User: What surface does this 84-residue minibinder cover on its target, a PIN domain-containing protein from the Asgard group?

Target: MLIIIDSSMLMLPAEKKINLSYEFERLLPISFKVVVPEAVLDELKSLIKNGKPSIKQKANLAFQLSRKYQSLESKTRIEVDLEIERLAIEHEAIVATNDSELRLRLRRKGISVIAMYGKNKLELFGDLT

Starting binder: QNEEAIAILEQMFYFFYENPDDDDDDDDDYSAMVRLIFELIRAVESGDRSGARRAFRQLRRYAPNSAEFEALLQRFEPLLERMQ

Backbone model:
Amino acid sequence: MLIIIDSSMLMLPAEKKINLSYEFERLLPISFKVVVPEAVLDELKSLIKNGKPSIKQKANLAFQLSRKYQSLESKTRIEVDLEIERLAIEHEAIVATNDSELRLRLRRKGISVIAMYGKNKLELFGDLT
Amino acid sequence: QNEEAIAILEQMFYFFYENPDDDDDDDDDYSAMVRLIFELIRAVESGDRSGARRAFRQLRRYAPNSAEFEALLQRFEPLLERMQ
Repeated sequence: MLIIIDSSMLMLPAEKKINLSYEFERLLPISFKVVVPEAVLDELKSLIKNGKPSIKQKANLAFQLSRKYQSLESKTRIEVDLEIERLAIEHEAIVATNDSELRLRLRRKGISVIAMYGKNKLELFGDLT
Repeated sequence: QNEEAIAILEQMFYFFYENPDDDDDDDDDYSAMVRLIFELIRAVESGDRSGARRAFRQLRRYAPNSAEFEALLQRFEPLLERMQ
């Protein structure tokens, strides 16, 4: 199973006491692989270069955390949310994101989502069974 | 030199990320530590020596009882003292 992770989820440990790997293992009863779209890596690089100071630091941390994950080839670097959706459909993947608009959009298309729910915990939205 | 100091501060963050506190509901100490680490990174990048020293003093106050983390503090401190 592939988990496509976005910028918002990668930036989450800079704000909340969450270990992403521990939470993915807790939520998923089967083996999985976390992948980072090239479009997401480019978005992080843009935030590091052009973001406000507080965002630059979180984006830099997110980019460092992303190095433990394999990259996933992207067809486009524009409109990152649409590219995440396209990749999730293509690879039959679930998406880890803390962006509520992206979550709602993906759920409407039957794509399962891992997102923050409550304090410092991730939750699976959708059905793996 | 700044790159070395920042790398050590990033290792301090990874210490907390990989070694979560025993108290699962107490994220105030985590948030304070992470904020202080980022404050230090900013102070080092901008050359704000007094801000860096102030943040480092608070970082030591919240420091976990860990030989690994103490080694990071000891590696960082001389770089802080040599800030221009």

Expert: The site mainly spans target Pro13 to Tyr22, including a lysine-bearing loop, and the helical stretch from target Pro53 to Leu65. All structures and binding changes here are computed predictions, not laboratory measurements. Each mutant is compared with the reference, the best binder so far.

User: What does Y17L/F38N do?

Expert: Binder Tyr17 sits in helix 1 and Phe38 in helix 2, with unknown contacts because the starting design cannot be placed reliably. The pair is expected to reduce affinity. The mutant's placement is also uncertain, so contacts cannot explain why.

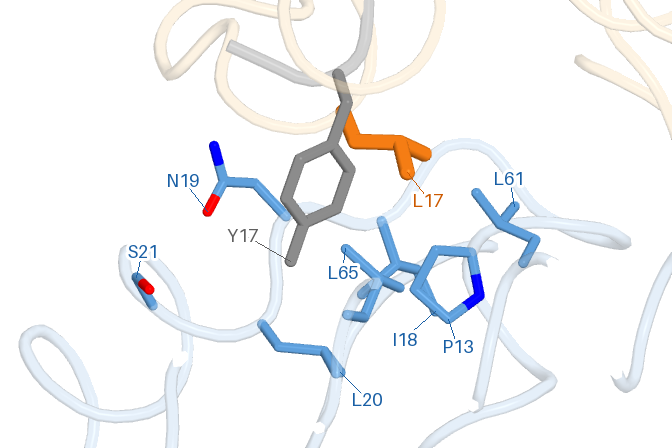
Y17L near target Pro13, Asn19 and Leu65, with the old side chain gray, the new one orange and target residues blue. Here and below, any dashes link polar atoms that lie close in one sampled model; only those that persist from model to model count as bonds in the text.

User: And D21N/Y30W?

Expert: These neutralize binder Asp21 in helix 1 and enlarge Tyr30 in helix 2, neither with known partners. Predicted affinity stays about the same, and no clear binding mode emerges.

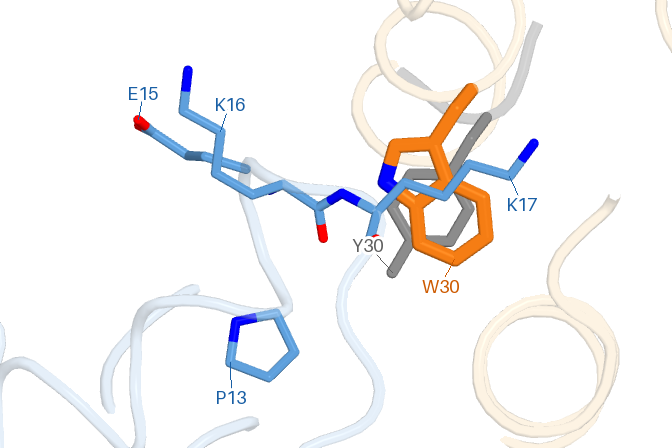
Y30W with target Pro13, Glu15, Lys16 and Lys17.

User: What about V34I?

Expert: Binder Val34, in helix 2 with no assignable contacts, gains one carbon. This is expected to leave affinity much as it is, with the docking still unresolved.

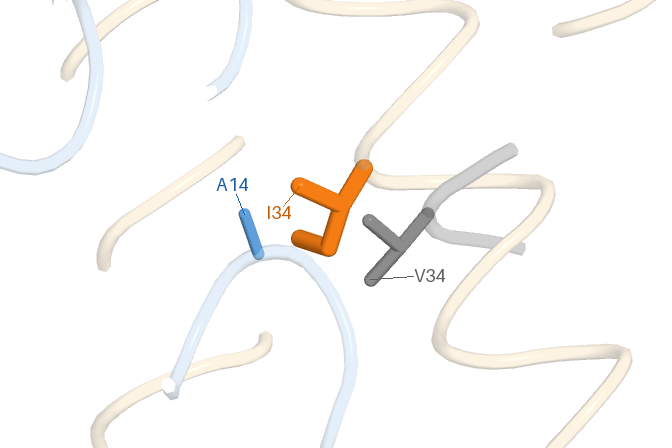
V34I beside target Ala14.

User: How does R42M fare?

Expert: Binder Arg42 in helix 2, its partners also unknown, gives way to an uncharged side chain. Little change in affinity is expected, and the pose remains doubtful.

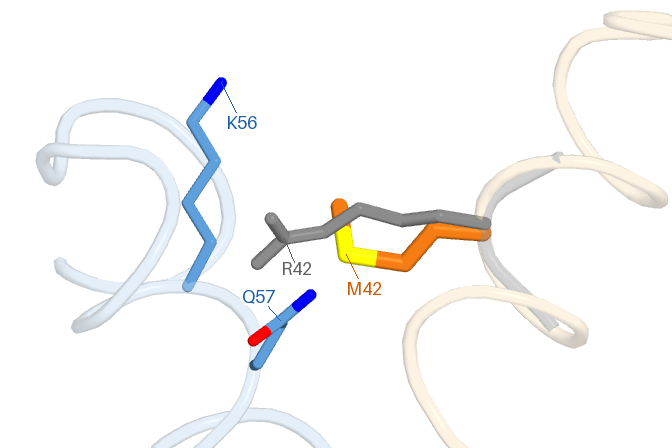
R42M near target Lys56 and Gln57, with the old binder overlaid on the new pose.

User: What happens with P20M?

Expert: Binder Pro20 lies late in helix 1, without established contacts. The edit is expected to enhance affinity, and this mutant becomes the reference. A credible pose appears, with Met20 against target Lys17, Ile18 and Asn19. Methionine probably supplies flexible packing surface, and removing proline may also help the helix.

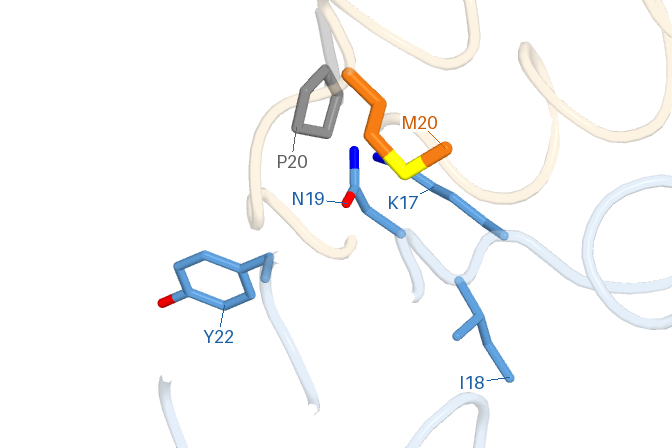
P20M with target Lys17, Ile18, Asn19 and Tyr22.

User: And Y17F/E18Y?

Expert: Binder Tyr17 rests on target Pro13, Asn19 and Leu65, and hydrogen-bonds to the target's Leu20 backbone and, through its own backbone, to target Asn19. Binder Glu18 forms a salt bridge with target Lys68. The pair is expected to reduce affinity sharply, and the pose becomes unreliable. Losing the hydroxyl, the salt bridge or both could be responsible.

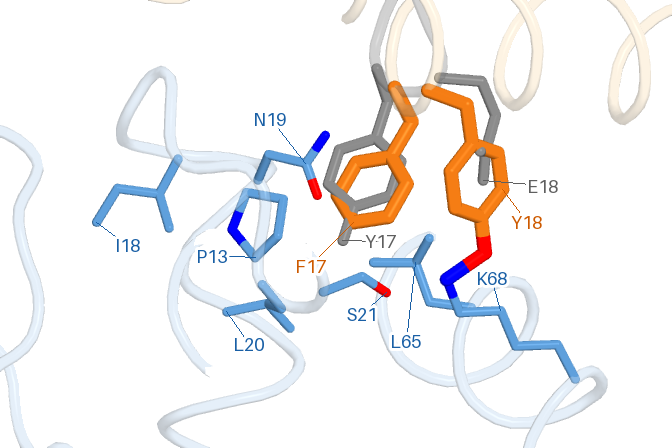
Y17F/E18Y with target Pro13, Asn19, Leu20, Leu65 and Lys68.

User: What about E10V/Y17D/E18N?

Expert: This changes the same two residues plus binder Glu10, which touches target Leu61 from helix 1. A large reduction in affinity is expected, with no dependable placement. Removing the aromatic ring and the salt bridge plausibly matters, but no edit is isolated.

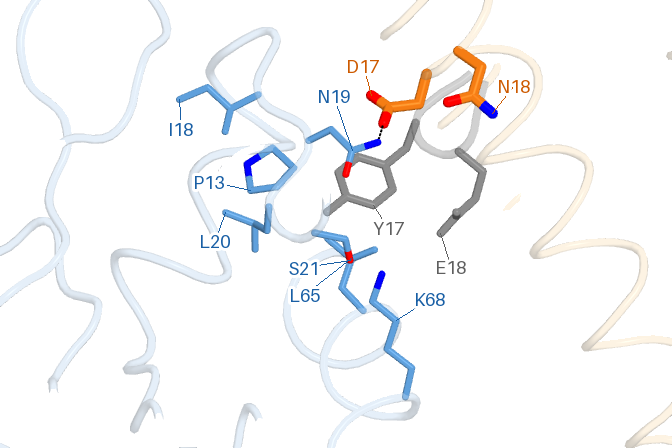
Y17D/E18N with target Pro13, Asn19, Leu65 and Lys68.

User: What does S31E do?

Expert: Binder Ser31, in helix 2, has no consistent target contact. Glutamate is expected to enhance affinity and is carried forward. It only grazes target Glu15, Lys16, Lys17 and Asn120, while binder Val34 gains packing against target Ala14. Attraction to the two lysines may draw the helix in.

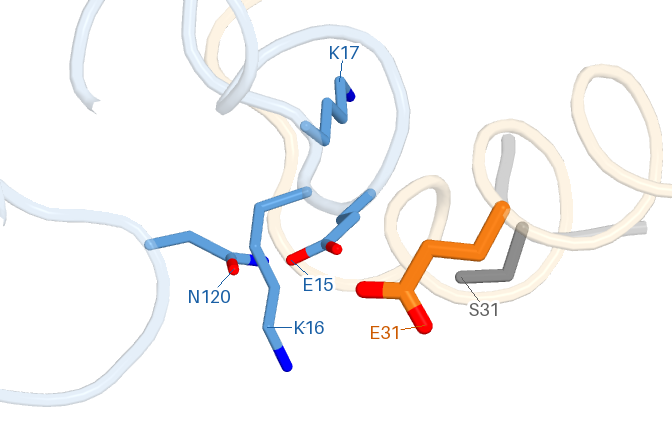
S31E with target Glu15, Lys16, Lys17 and Asn120.

User: And I41M?

Expert: Binder Ile41 in helix 2 just brushes target Gln57. Expected affinity is essentially unchanged, so the reference stands. Methionine makes the same faint contact, apparently adding nothing.

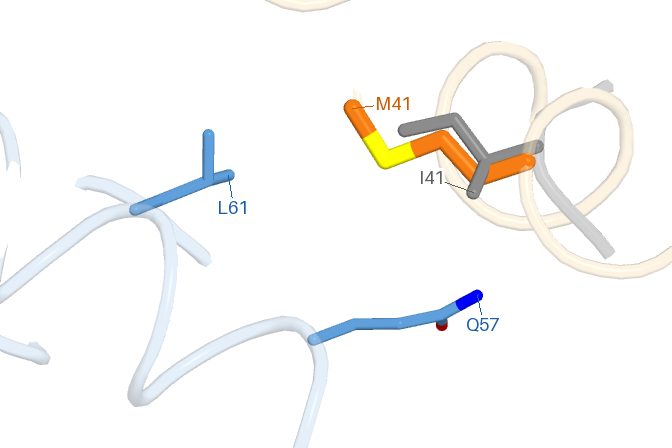
I41M near target Gln57 and Leu61.

User: How about D25I/D27S/R42T?

Expert: Binder Asp25, in the loop, has no steady partner. In helix 2, Asp27 touches target Lys17 and hydrogen-bonds to target Asn120, while Arg42 packs against and hydrogen-bonds to target Gln57. Together the edits are expected to enhance affinity, and all three are kept.

The backbones of binder Ile25 and Met20 now bond to target Lys17, replacing backbone bonds from binder Asp21 and Asp23 and the Asp21 salt bridge. Binder Ser27 still touches that lysine, and Thr42 retains the bond to target Gln57. Thinning the aspartate run may let the loop settle better, though individual contributions are unclear.

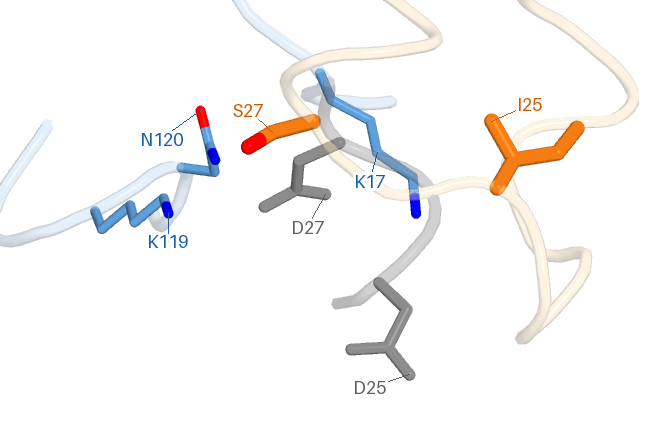
D25I/D27S with target Lys17, Lys119 and Asn120.

User: What happens with F38V?

Expert: Binder Phe38 contacts target Ala14, Gln57, Lys58 and Leu61, and its backbone bonds to that glutamine. Valine is expected to enhance affinity and joins the reference. It touches only target Gln57, and binder Thr42 loses its hydrogen bond. However, binder Phe13 now meets target Ala14, binder Glu31 meets target Lys16, and binder Tyr14 bonds to the target's Leu65 backbone. Less bulk may let both helices seat better.

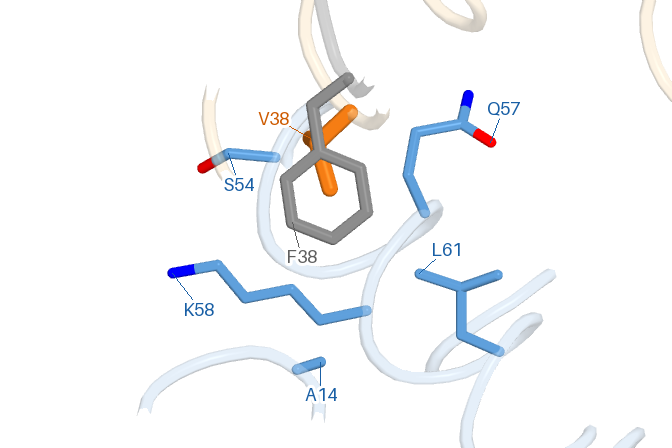
F38V with target Ala14, Gln57, Lys58 and Leu61.

User: And S27Q/Y30F/E45L?

Expert: In this reference, binder Ser27 touches target Lys17 and bonds to target Asn120. Binder Tyr30 lies against target Lys16 and Lys17 and hydrogen-bonds to the target's Pro13 backbone. Binder Glu45, farther along helix 2, forms a salt bridge with target Lys56 and bonds to target Gln57. The mutant is expected to reduce affinity greatly and has no trustworthy pose. Lost polar contacts are a likely cause, but the edits cannot be separated.

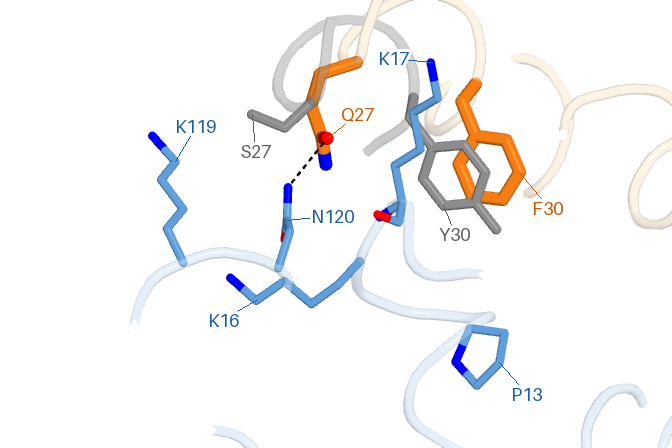
S27Q/Y30F with target Pro13, Lys16, Lys17 and Asn120.

User: What about E18Y/Y30K/I41S?

Expert: Binder Glu18 pairs with target Lys68, binder Tyr30 holds target Pro13, Lys16 and Lys17, and binder Ile41 now rests on target Gln57. Predicted affinity falls steeply, and the docking becomes uncertain. A lysine among target lysines may be repelled, compounding the loss of a salt bridge and packing surface.

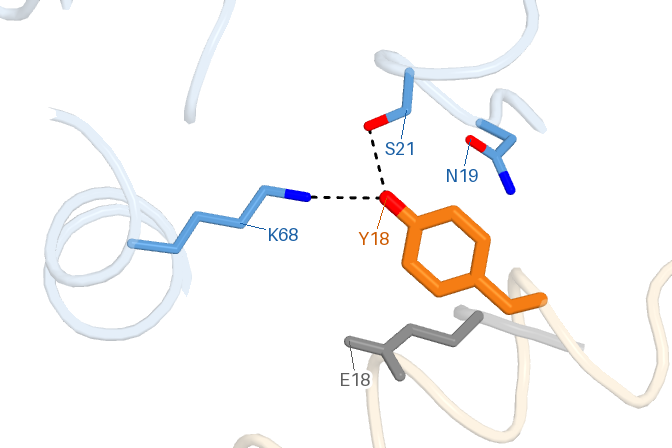
E18Y with target Asn19, Ser21 and Lys68.

User: How does Y14S/E31P fare?

Expert: Binder Tyr14 in helix 1 covers target Gln64 and Leu65, bonding to the latter's backbone, and binder Glu31 touches target Lys16. These edits are expected to reduce affinity. Ser14 bonds to target Gln64, while Pro31 only skims target Glu15. Binder Phe13 loses target Ala14, and binder Ile25 loses its bond to target Lys17. Serine probably covers too little surface, and proline may disturb helix 2.

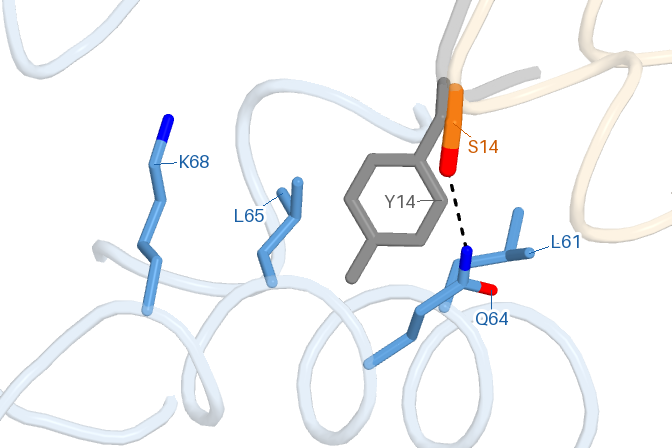
Y14S with target Leu61, Gln64, Leu65 and Lys68.

User: And S27D/Y30Q?

Expert: Binder Ser27 contacts target Lys17 and Asn120, and binder Tyr30 spans target Pro13, Lys16 and Lys17. A severe reduction in affinity is expected, with no convincing pose. Earlier references dock with Asp27, so losing the tyrosine is the likelier cause.

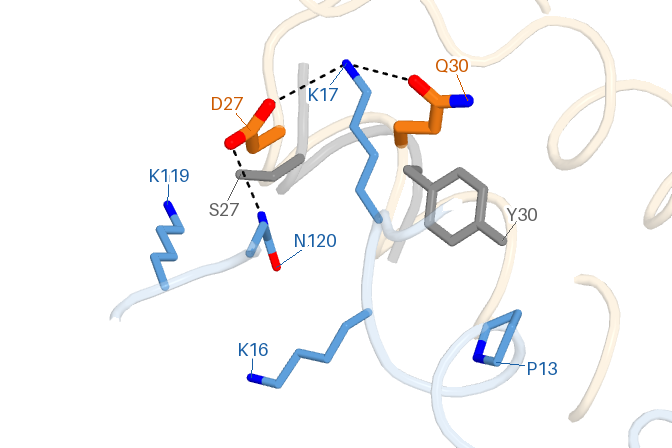
S27D/Y30Q with target Pro13, Lys16, Lys17 and Asn120.

User: What does I41M do on the current reference?

Expert: Binder Ile41 now packs against target Gln57. Here the edit is expected to enhance affinity, and it is retained. Met41 reaches target Leu61 as well, although binder Tyr14 loses its packing on target Gln64 and its bond to target Leu65. The same edit is neutral earlier, so intervening changes, perhaps the smaller binder Val38, may open a path to the leucine.

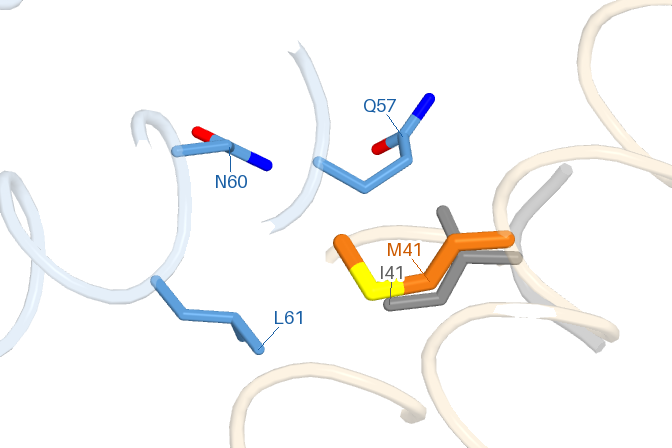
I41M with target Gln57, Asn60 and Leu61.

User: What about E10I/D21I?

Expert: Binder Glu10 bonds to target Asn60 and touches target Leu61 and Gln64, while binder Asp21 has no stable partner. The pair is expected to enhance affinity and enters the reference. Ile10 lies against target Gln64 and Ile21 against target Tyr22. Binder Tyr14 regains its lost contacts and adds a bond to the target's Gln64 backbone, though binder Met20 loses its bond to target Lys17. Nonpolar packing at two separate points of helix 1 may explain the gain.

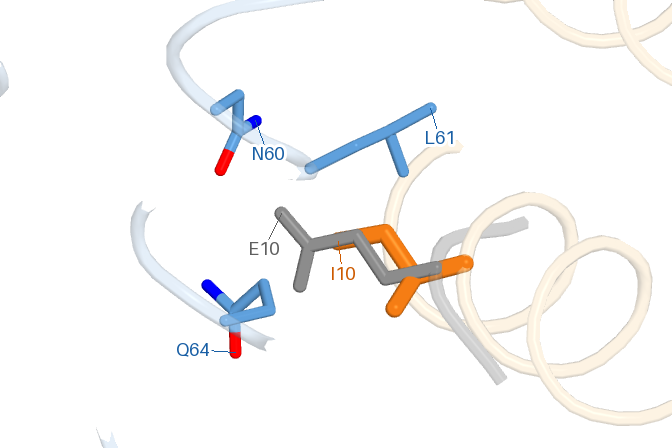
E10I with target Asn60, Leu61 and Gln64.

User: And I21L?

Expert: Binder Ile21 sits against target Tyr22. No appreciable change in affinity is expected, so isoleucine stays. Leucine meets the same ring, suggesting that either shape serves, although binder Val38 loses a contact with target Lys58.

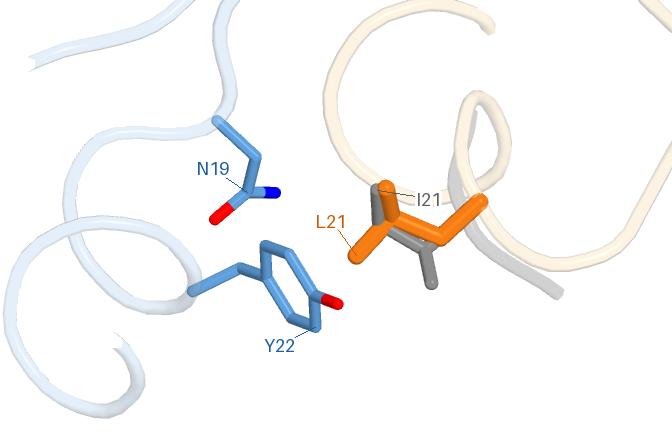
I21L with target Asn19 and Tyr22.

User: Which design is best overall?

Expert: The binder carrying E10I/P20M/D21I/D25I/D27S/S31E/F38V/I41M/R42T has a confidently modelled interface, and its predicted affinity is far above the start's.

Final binder: QNEEAIAILIQMFYFFYENMIDDDIDSDDYEAMVRLIVELMTAVESGDRSGARRAFRQLRRYAPNSAEFEALLQRFEPLLERMQ

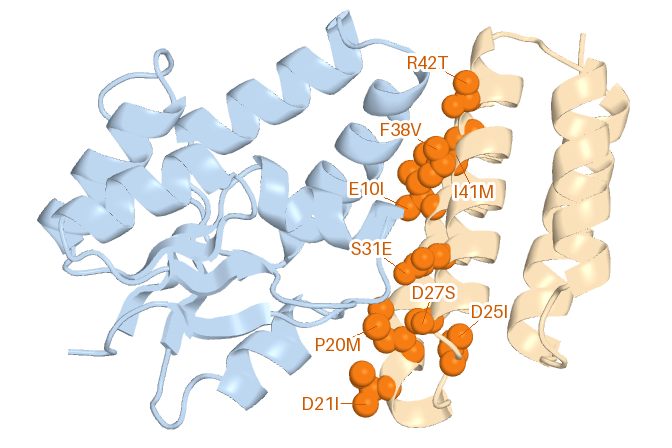
The whole final complex, with the target pale blue, the binder pale orange and side chains that differ from the start as orange spheres.

User: What does this target want from a binder?

Expert: On helix 1, the predictions favor aromatic Phe13, Tyr14 and Tyr17 around target Leu65, with both tyrosines bonding to target backbone. Nonpolar side chains flank them: Ile10 at target Gln64, Met20 along the target loop, and isoleucine or leucine at binder position 21 against target Tyr22.

Beyond that helix, they favor a less acidic stretch, with binder Ile25 and Ser27 at target Lys17, then binder Tyr30 and Glu31 beside target Lys16. Compact valines suit binder positions 34 and 38, with Met41 reaching target Leu61 and Glu45 bonding to target Gln57.

They disfavor proline at binder position 20 and phenylalanine at 38. Replacing binder Tyr14, Tyr17, Glu18 or Tyr30 also looks risky: every such mutant lowers predicted affinity, though each carries other edits too.